# Shaping a minibinder for phosphoglycolate phosphatase

A lysine on a loop of the target, a bacterial phosphoglycolate phosphatase, sits among acidic, polar and greasy side chains of a 91-residue minibinder. All structures and binding effects described here come from computation, not measurement.

Target sequence: MLKKTILFDLDGTLIDSTSAILDGFDAAFKAFGEPLRDHEAIKALIGFPLDVAFEKLGVPKEKTSEYINAYRSVYQKIYIEQTSLLSLAKESVYEASLFADLAVVTTKSSKFSKPLLDHLGIGEYFKVIIGRDDVTYPKPNAEPILLALEKLSKSKENAFMIGDTHLDIQAACNAGIKPIAVSSGYESKESLAKFKIPLFENTYEAVKHIKNIR

Starting binder: GKANIKYEDLTPLEKQMADNGKNYLASLGLDSKEHYEDFAAFLEKFIKKNKKALDKEAKNGNGNRGLYYELTEKFWAEAIAFSDEMEAKYQ

Co-folded model of the target and the binder:
């Protein structure tokens, strides 16, 4: 029986970094003398790459690098203390590790992702972490998923992507692996249900589902 | 309606849309000859409607990385709507 492969998103899937992310965006707009953006508008963009998110918030594309730098100057100081595991996330990762090879595929930088996961006590379960800076084309492009599979030395067969946004679902479809949605994050259950794929309240239920697939 | 698109004439992004859209429909059980013919017509219409943006994306030299993202988001929104139409049509 082939060992399964499970790729996890971070924000909204395994972790809640909402307050740190919002503080980072606020700091960036303040640094450039711009009005702070509505926090609900920012939350709707969590999961997008930072350059795309800033552009959607009205930053000209040629200035997004400067805004990202300002964002990171604050985020790097606060992210560990202002991030927690989502409900049952640690249990989910432990249970998944018993029957699958695990990786993280996130639009968060791998520079921040690895120390964060180690601090939260789940870093040891992930053989591979693919962050924004590891790829040319982030989710919904297939590249980060395909890179994760390559570094794991795993095929697409019996591979799953668990995530909380349409970006995760689309990336899985683009890569030719099976998407699983969770409603624990930033996209509504109603929006995710439109994809007609398995959808669960949290990663623990998603992992239990994957465990029982032949 | 039958489409006249030829796979070999598609840009890399358009080939990705063709392949991934087909795989998505197959995952929903929408994998008959009629489904694929309707999808080909859908894809041709999408390409024609978005031709300027797709051609600009294909040139790669415009520095507009957001264009790839916008086109991909638009494609998936329309592909989901198309899947709903296919399910309703063949009920």
């Amino acid at each position: 029986m082939l060992k399964k492969t499970i790729l996890f998103d971070l924000d909204g899937t395994l972790i809640d970094s909402t307050s740190a992310i919002l503080d980072g965006f606020d700091a960036a707009f303040k640094a450039f003398g711009e009005p702070l953006r509505d926090h609900e508008a920012i939350k709707a963009l969590i999961g997008f790459p930072l350059d795309v998110a800033f552009e959607k918030l009205g930053v000209p594309k040629e200035k997004t690098s400067e805004y990202i730098n300002a964002y990171r100057s604050v985020y790097q100081k606060i992210y560990i203390e202002q991030t927690s595991l989502l409900s049952l996330a640690k249990e989910s990762v432990y249970e998944a590790s018993l029957f699958a090879d695990l990786a993280v595929v996130t639009t968060k930088s791998s520079k921040f992702s690895k120390p964060l996961l180690d601090h939260l006590g789940i870093g040891e379960y992930f053989k591979v972490i693919i962050g924004r800076d590891d790829v040319t084309y982030p989710k919904p492009n297939a590249e980060p998923i395909l890179l994760a599979l390559e570094k794991l030395s795993k095929s697409k067969e019996n591979a799953f992507m668990i995530g909380d946004t349409h970006l995760d679902i689309q990336a899985a479809c683009n890569a030719g692996i099976k998407p699983i949605a969770v409603s624990s994050g930033y996209e509504s259950k109603e929006s995710l249900a439109k994809f007609k794929i398995p959808l669960f309240e949290n990663t623990y239920e998603a992992v239990k589902h994957i465990k029982n697939i032949r | 309606g039958k489409a006249n698109i030829k796979y070999e004439d598609l840009t890399p992004l358009e080939k990705q849309m063709a392949d991934n859209g087909k795989n998505y429909l197959a995952s929903l059980g929408l994998d008959s000859k009629e489904h694929y013919e309707d999808f080909a017509a859908f894809l041709e219409k999408f390409i024609k409607k978005n031709k300027k943006a797709l051609d600009k994306e294909a040139k790669n030299g415009n520095g507009n990385r957001g264009l790839y993202y916008e086109l991909t988001e638009k494609f998936w929104a329309e592909a989901i709507a198309f899947s709903d139409e296919m399910e309703a049509k063949y009920q």

Each step mutates the current lead, the best design so far, and mutations carry forward only where stated. Target residues are labelled as such; all others are the binder's.

## Step 1

Problem: Glu73, in helix 3, hydrogen-bonds to and rests against target His166. What does mutating glutamate 73 to leucine do to binding?

Solution: It impairs predicted binding. No reliable pose emerges, but leucine cannot make that hydrogen bond, a likely cause.

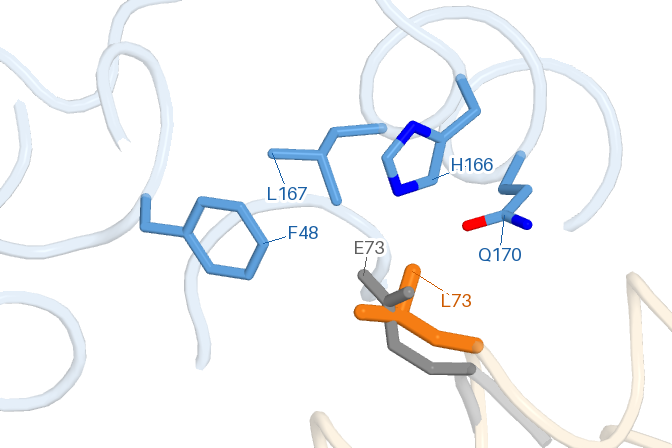
Glutamate 73 to leucine near target His166, with the old side chain gray, the new one orange and target residues blue. Each close-up shows one of several predicted models, with close polar atoms joined by dashes; the text goes by what most predictions agree on, which may be fewer bonds.

## Step 2

Problem: Ile80, in helix 3, lies against target Lys194 and Phe195. Is a variant with isoleucine 80 to valine at least as good as the current lead?

Solution: Yes, it is predicted to roughly match the lead, which stays. Valine keeps both contacts, so the missing carbon seems dispensable.

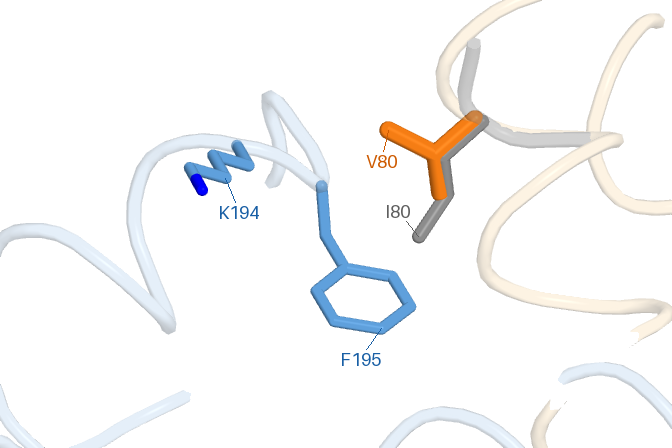
Isoleucine 80 to valine beside target Lys194 and Phe195.

## Step 3

Problem: At that same contact with target Lys194 and Phe195, what consequence does isoleucine 80 to methionine have?

Solution: Predicted binding weakens, and the pose is uncertain. The spot may prefer compact, branched side chains to a long, flexible one.

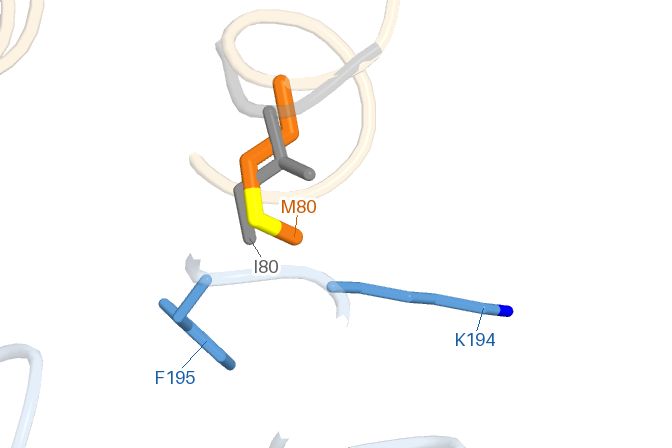
Isoleucine 80 to methionine beside target Lys194 and Phe195.

## Step 4

Problem: Leu28, in helix 1, leans on target Lys196. What does leucine 28 to methionine do to binding?

Solution: It impairs modelled binding, leaving no dependable pose. Leucine's shape may better fit the lysine's hydrocarbon stem.

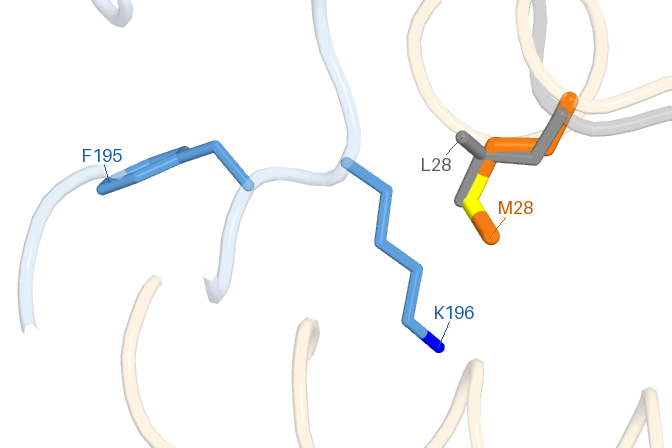
Leucine 28 to methionine near target Phe195 and Lys196.

## Step 5

Problem: Gln16, in helix 1, grazes target Asn141 and Asn174. In helix 3, Tyr69 nestles among target Phe48, Val52, Pro140 and Leu167, and Glu87 forms a salt bridge with target Lys196. Does combining glutamine 16 to histidine, tyrosine 69 to glutamate and glutamate 87 to lysine match the current lead?

Solution: No, it is predicted to fall far short, with no trustworthy pose. Charge in a greasy patch and repulsion between lysines are plausible causes, though neither is isolated.

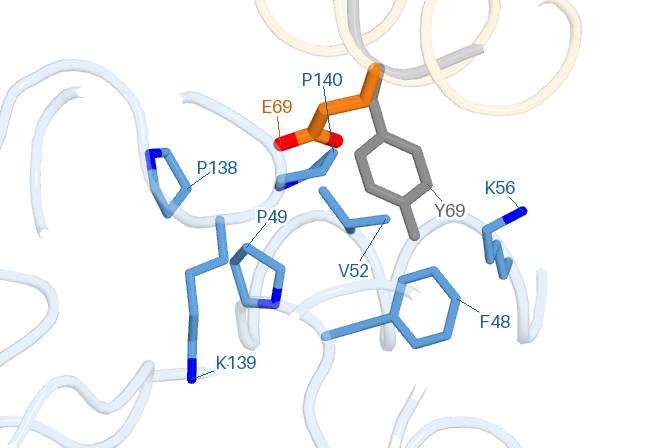
Tyrosine 69 to glutamate, laid onto the earlier design's pose, near target Phe48, Val52 and Pro140.

## Step 6

Problem: Gly66, in helix 3, has no lasting target contact. What consequence does glycine 66 to leucine have?

Solution: Predicted binding becomes much stronger, and this variant becomes the current lead. Leu66 rests on target Glu55 and Lys56, while Glu73 gains contact with target Phe48. Leucine probably fills empty space and may also steady the helix.

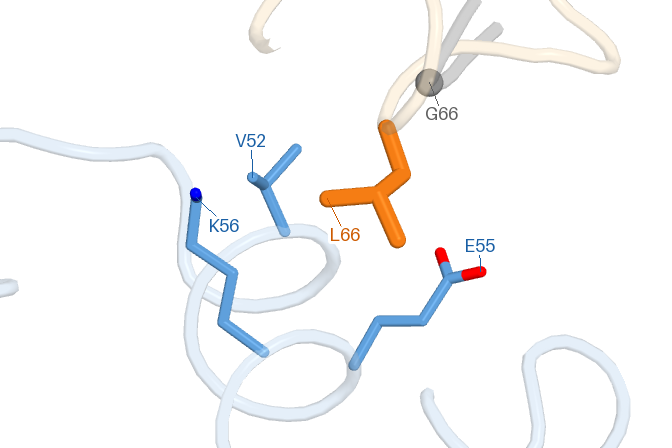
Glycine 66 to leucine near target Val52, Glu55 and Lys56.

## Step 7

Problem: Asn23, in helix 1, brushes target Cys173 and Asn174. In helix 3, Ile80 meets target Lys194 and Phe195, and Asp84 forms a salt bridge with target Lys196. What do asparagine 23 to glycine, isoleucine 80 to valine and aspartate 84 to leucine do together?

Solution: They greatly impair predicted binding. Gly23 loses touch, while Val80 keeps its contacts. Leu84 meets target Lys196 without pairing its charge, and Ser83 loses its hydrogen bond to that lysine. Since valine alone is tolerated in step 2, suspicion falls on the other two mutations.

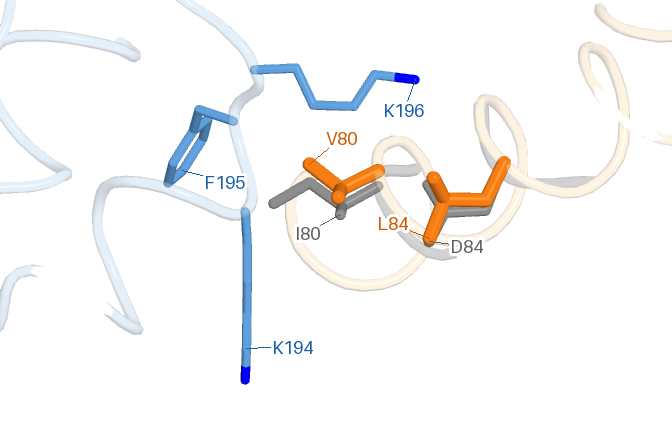
Isoleucine 80 to valine and aspartate 84 to leucine beside target Lys194, Phe195 and Lys196.

## Step 8

Problem: The backbone of Gly63, in a loop, hydrogen-bonds to target Lys61. Does glycine 63 to proline keep pace with the current lead?

Solution: No, its computed binding falls short. Pro63 makes no stable contact, perhaps because its rigid ring forbids the backbone shape that the bond requires.

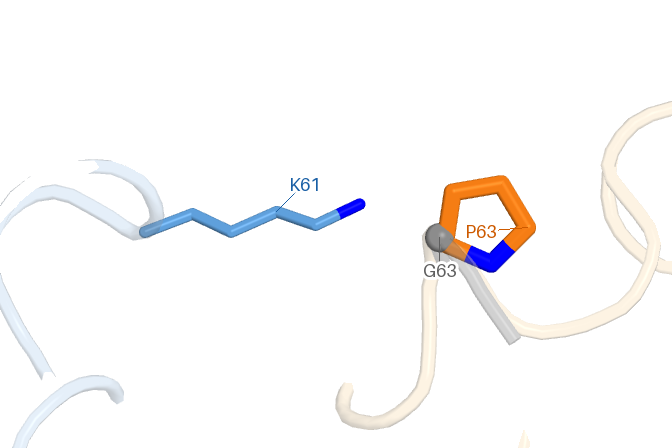
Glycine 63 to proline near target Lys61.

## Step 9

Problem: His35, in helix 2, and Gly61, in a loop, lack persistent target contacts, while neighbouring Asn62 rests on target Tyr137. What follows from histidine 35 to valine, glycine 61 to proline and asparagine 62 to glutamate?

Solution: Predicted binding strengthens, and all three join the current lead. Val35 and Pro61 stay off the target, and Glu62 only skims target Thr136 and Tyr137. The contacts do not explain the gain, and no single mutation can be credited.

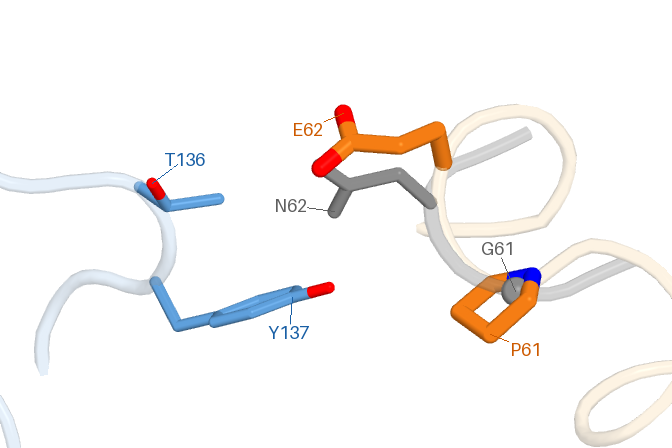
Asparagine 62 to glutamate and glycine 61 to proline near target Thr136 and Tyr137.

## Step 10

Problem: Ser83, in helix 3, hydrogen-bonds to target Lys196. What does serine 83 to tryptophan do to binding?

Solution: It impairs modelled binding. Trp83 finds no steady partner, and Ile80 leaves target Phe195. Asn20 shifts its hydrogen bond from the backbone of target Asn174 to that of target Gln170, and Thr72 gains contact with target Pro140. The losses apparently outweigh the gains.

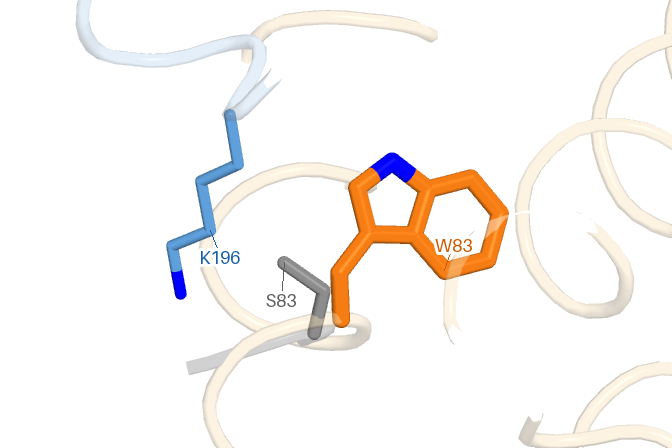
Serine 83 to tryptophan near target Lys196.

## Step 11

Problem: Tyr24, in helix 1, lies against target Phe195 and hydrogen-bonds to its backbone. Loop residue Glu62 skims target Thr136 and Tyr137, and Tyr68, in helix 3, rests on target Pro140. Can tyrosine 24 to threonine, glutamate 62 to tryptophan and tyrosine 68 to alanine together equal the current lead?

Solution: No, predicted binding falls far short, and the binder cannot be placed reliably. Losing two aromatic contacts may be responsible, though the added tryptophan could contribute.

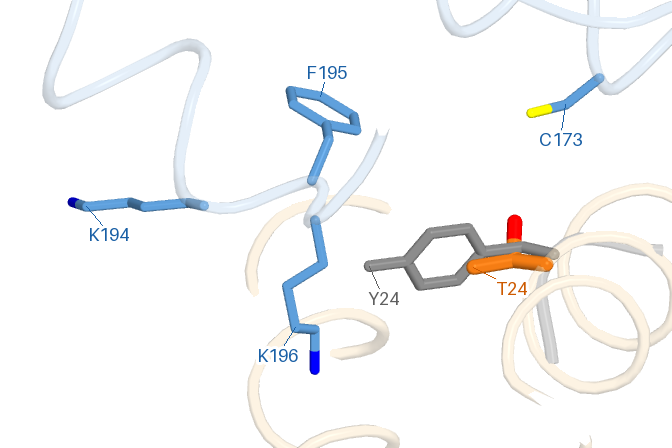
Tyrosine 24 to threonine, laid onto the earlier design's pose, near target Cys173 and Phe195.

## Step 12

Problem: Leu28 still leans on target Lys196. What consequence does leucine 28 to methionine have in the current lead?

Solution: Predicted binding again weakens. Met28 does reach the lysine, so a lost contact is no explanation; its greater flexibility may be the cost.

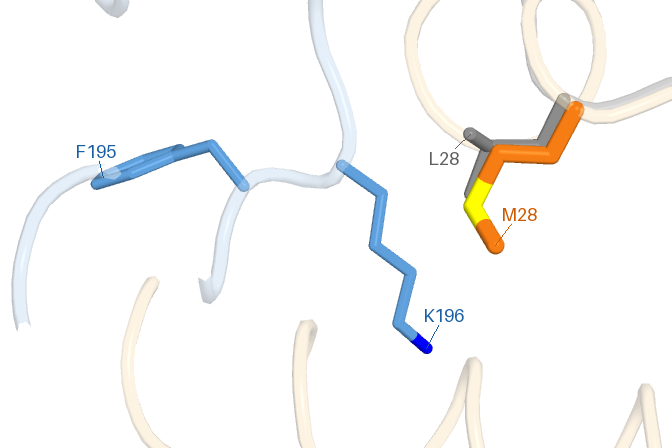
Leucine 28 to methionine beside target Phe195 and Lys196.

## Step 13

Problem: Tyr69 now touches target Phe48, Pro49, Val52, Pro140 and Leu167, and hydrogen-bonds to the backbone of target Lys139. What does tyrosine 69 to threonine do to binding?

Solution: It impairs computed binding. Thr69 retains only target Phe48 and Val52, and seems too short to span the patch or reach the backbone.

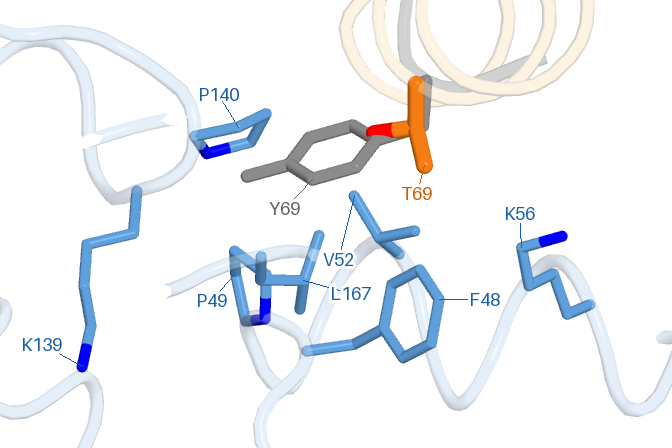
Tyrosine 69 to threonine among target Phe48, Val52, Lys139, Pro140 and Leu167.

## Step 14

Problem: Asn20, in helix 1, sits against target Cys173 and Asn174, hydrogen-bonding to the latter's backbone. Does asparagine 20 to tyrosine meet the bar set by the current lead?

Solution: Yes, it is predicted to roughly match the lead, which stays. Tyr20 touches target Gln170 and Cys173, and its backbone hydrogen-bonds to target Asn174. Trp76 trades target Cys173 for target His166. These exchanges appear to balance.

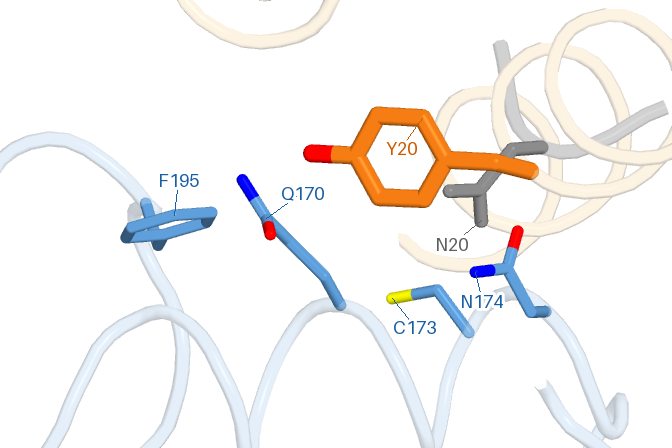
Asparagine 20 to tyrosine near target Gln170, Cys173 and Asn174.

## Step 15

Problem: Tyr24 holds target Phe195, and Tyr68 rests on target Pro140. Glu73 touches target Phe48, pairs with the charge of target Lys56 and hydrogen-bonds to target His166. What follows from tyrosine 24 to arginine, tyrosine 68 to threonine and glutamate 73 to leucine?

Solution: Predicted binding becomes much weaker, with no credible pose. Leu73 is unfavorable alone in step 1, and removing both rings probably adds to the damage.

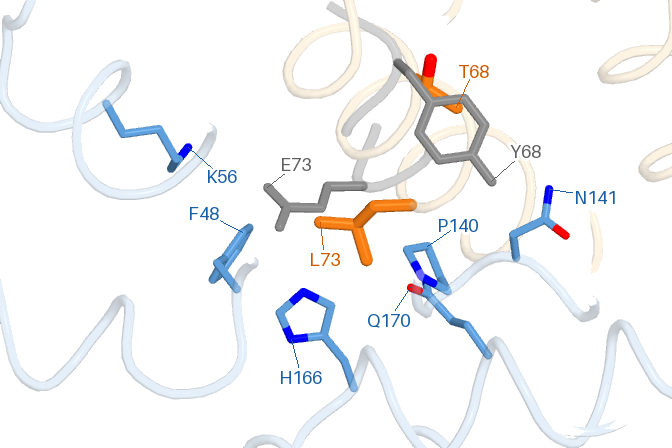
Glutamate 73 to leucine and tyrosine 68 to threonine near target Phe48, Lys56, Pro140 and His166.

## Step 16

Problem: Asn20 still contacts target Cys173 and Asn174, with its hydrogen bond intact. What does asparagine 20 to glycine do to binding?

Solution: It greatly enhances predicted binding and is kept. Gly20 only brushes those residues, but Asn23 settles against target Cys173, while Arg65 and Tyr68 hydrogen-bond to the backbones of target Thr136 and Asn141, respectively. Asparagine and tyrosine may both make local contacts yet prevent a better overall fit.

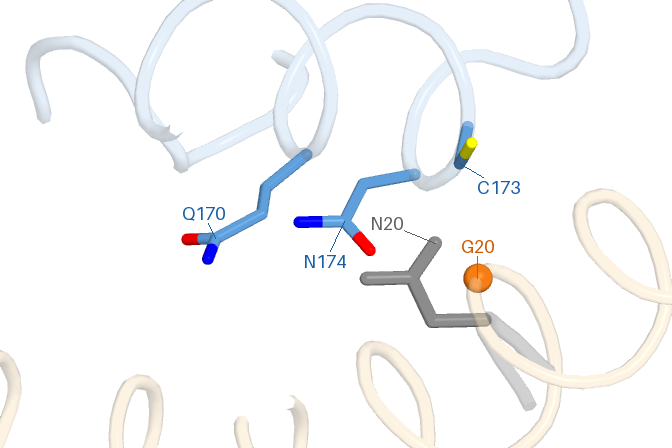
Asparagine 20 to glycine near target Gln170, Cys173 and Asn174.

## What this target wants

The best design comes from step 16 and is predicted to bind far better than the start. It carries Gly20, Val35, Pro61, Glu62 and Leu66.

Final binder: GKANIKYEDLTPLEKQMADGGKNYLASLGLDSKEVYEDFAAFLEKFIKKNKKALDKEAKNPEGNRLLYYELTEKFWAEAIAFSDEMEAKYQ

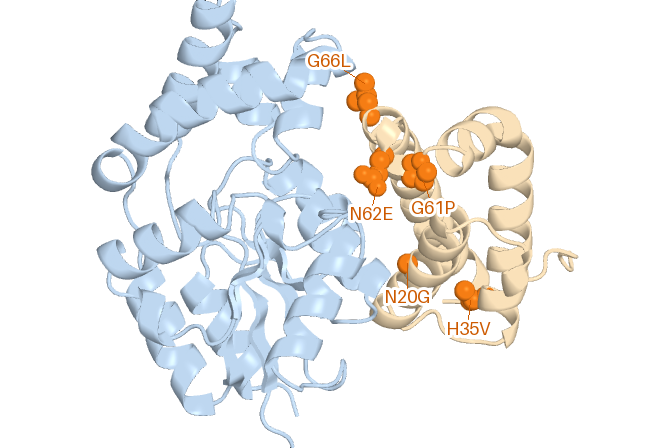
The whole final complex, with the target pale blue, the binder pale orange and side chains that differ from the start as orange spheres.

The predictions favor an interface built around helix 3: a large aromatic at position 69 for the patch around target Phe48 and Pro140, leucine at 66, a hydrogen-bonding glutamate at 73, and isoleucine or valine at 80. Trp76 also contacts the target, though it goes untested. Around target Lys196, they favor Leu28 and a small, polar Ser83. Support for acids at 84 and 87, and tyrosines at 24 and 68, rests on contacts and combined mutations.

The predictions also favor glycine at 20, where room appears useful, and at 63, where the backbone makes the contact. They argue against methionine at 28 or 80, proline at 63, a short side chain at 69, leucine at 73 and tryptophan at 83.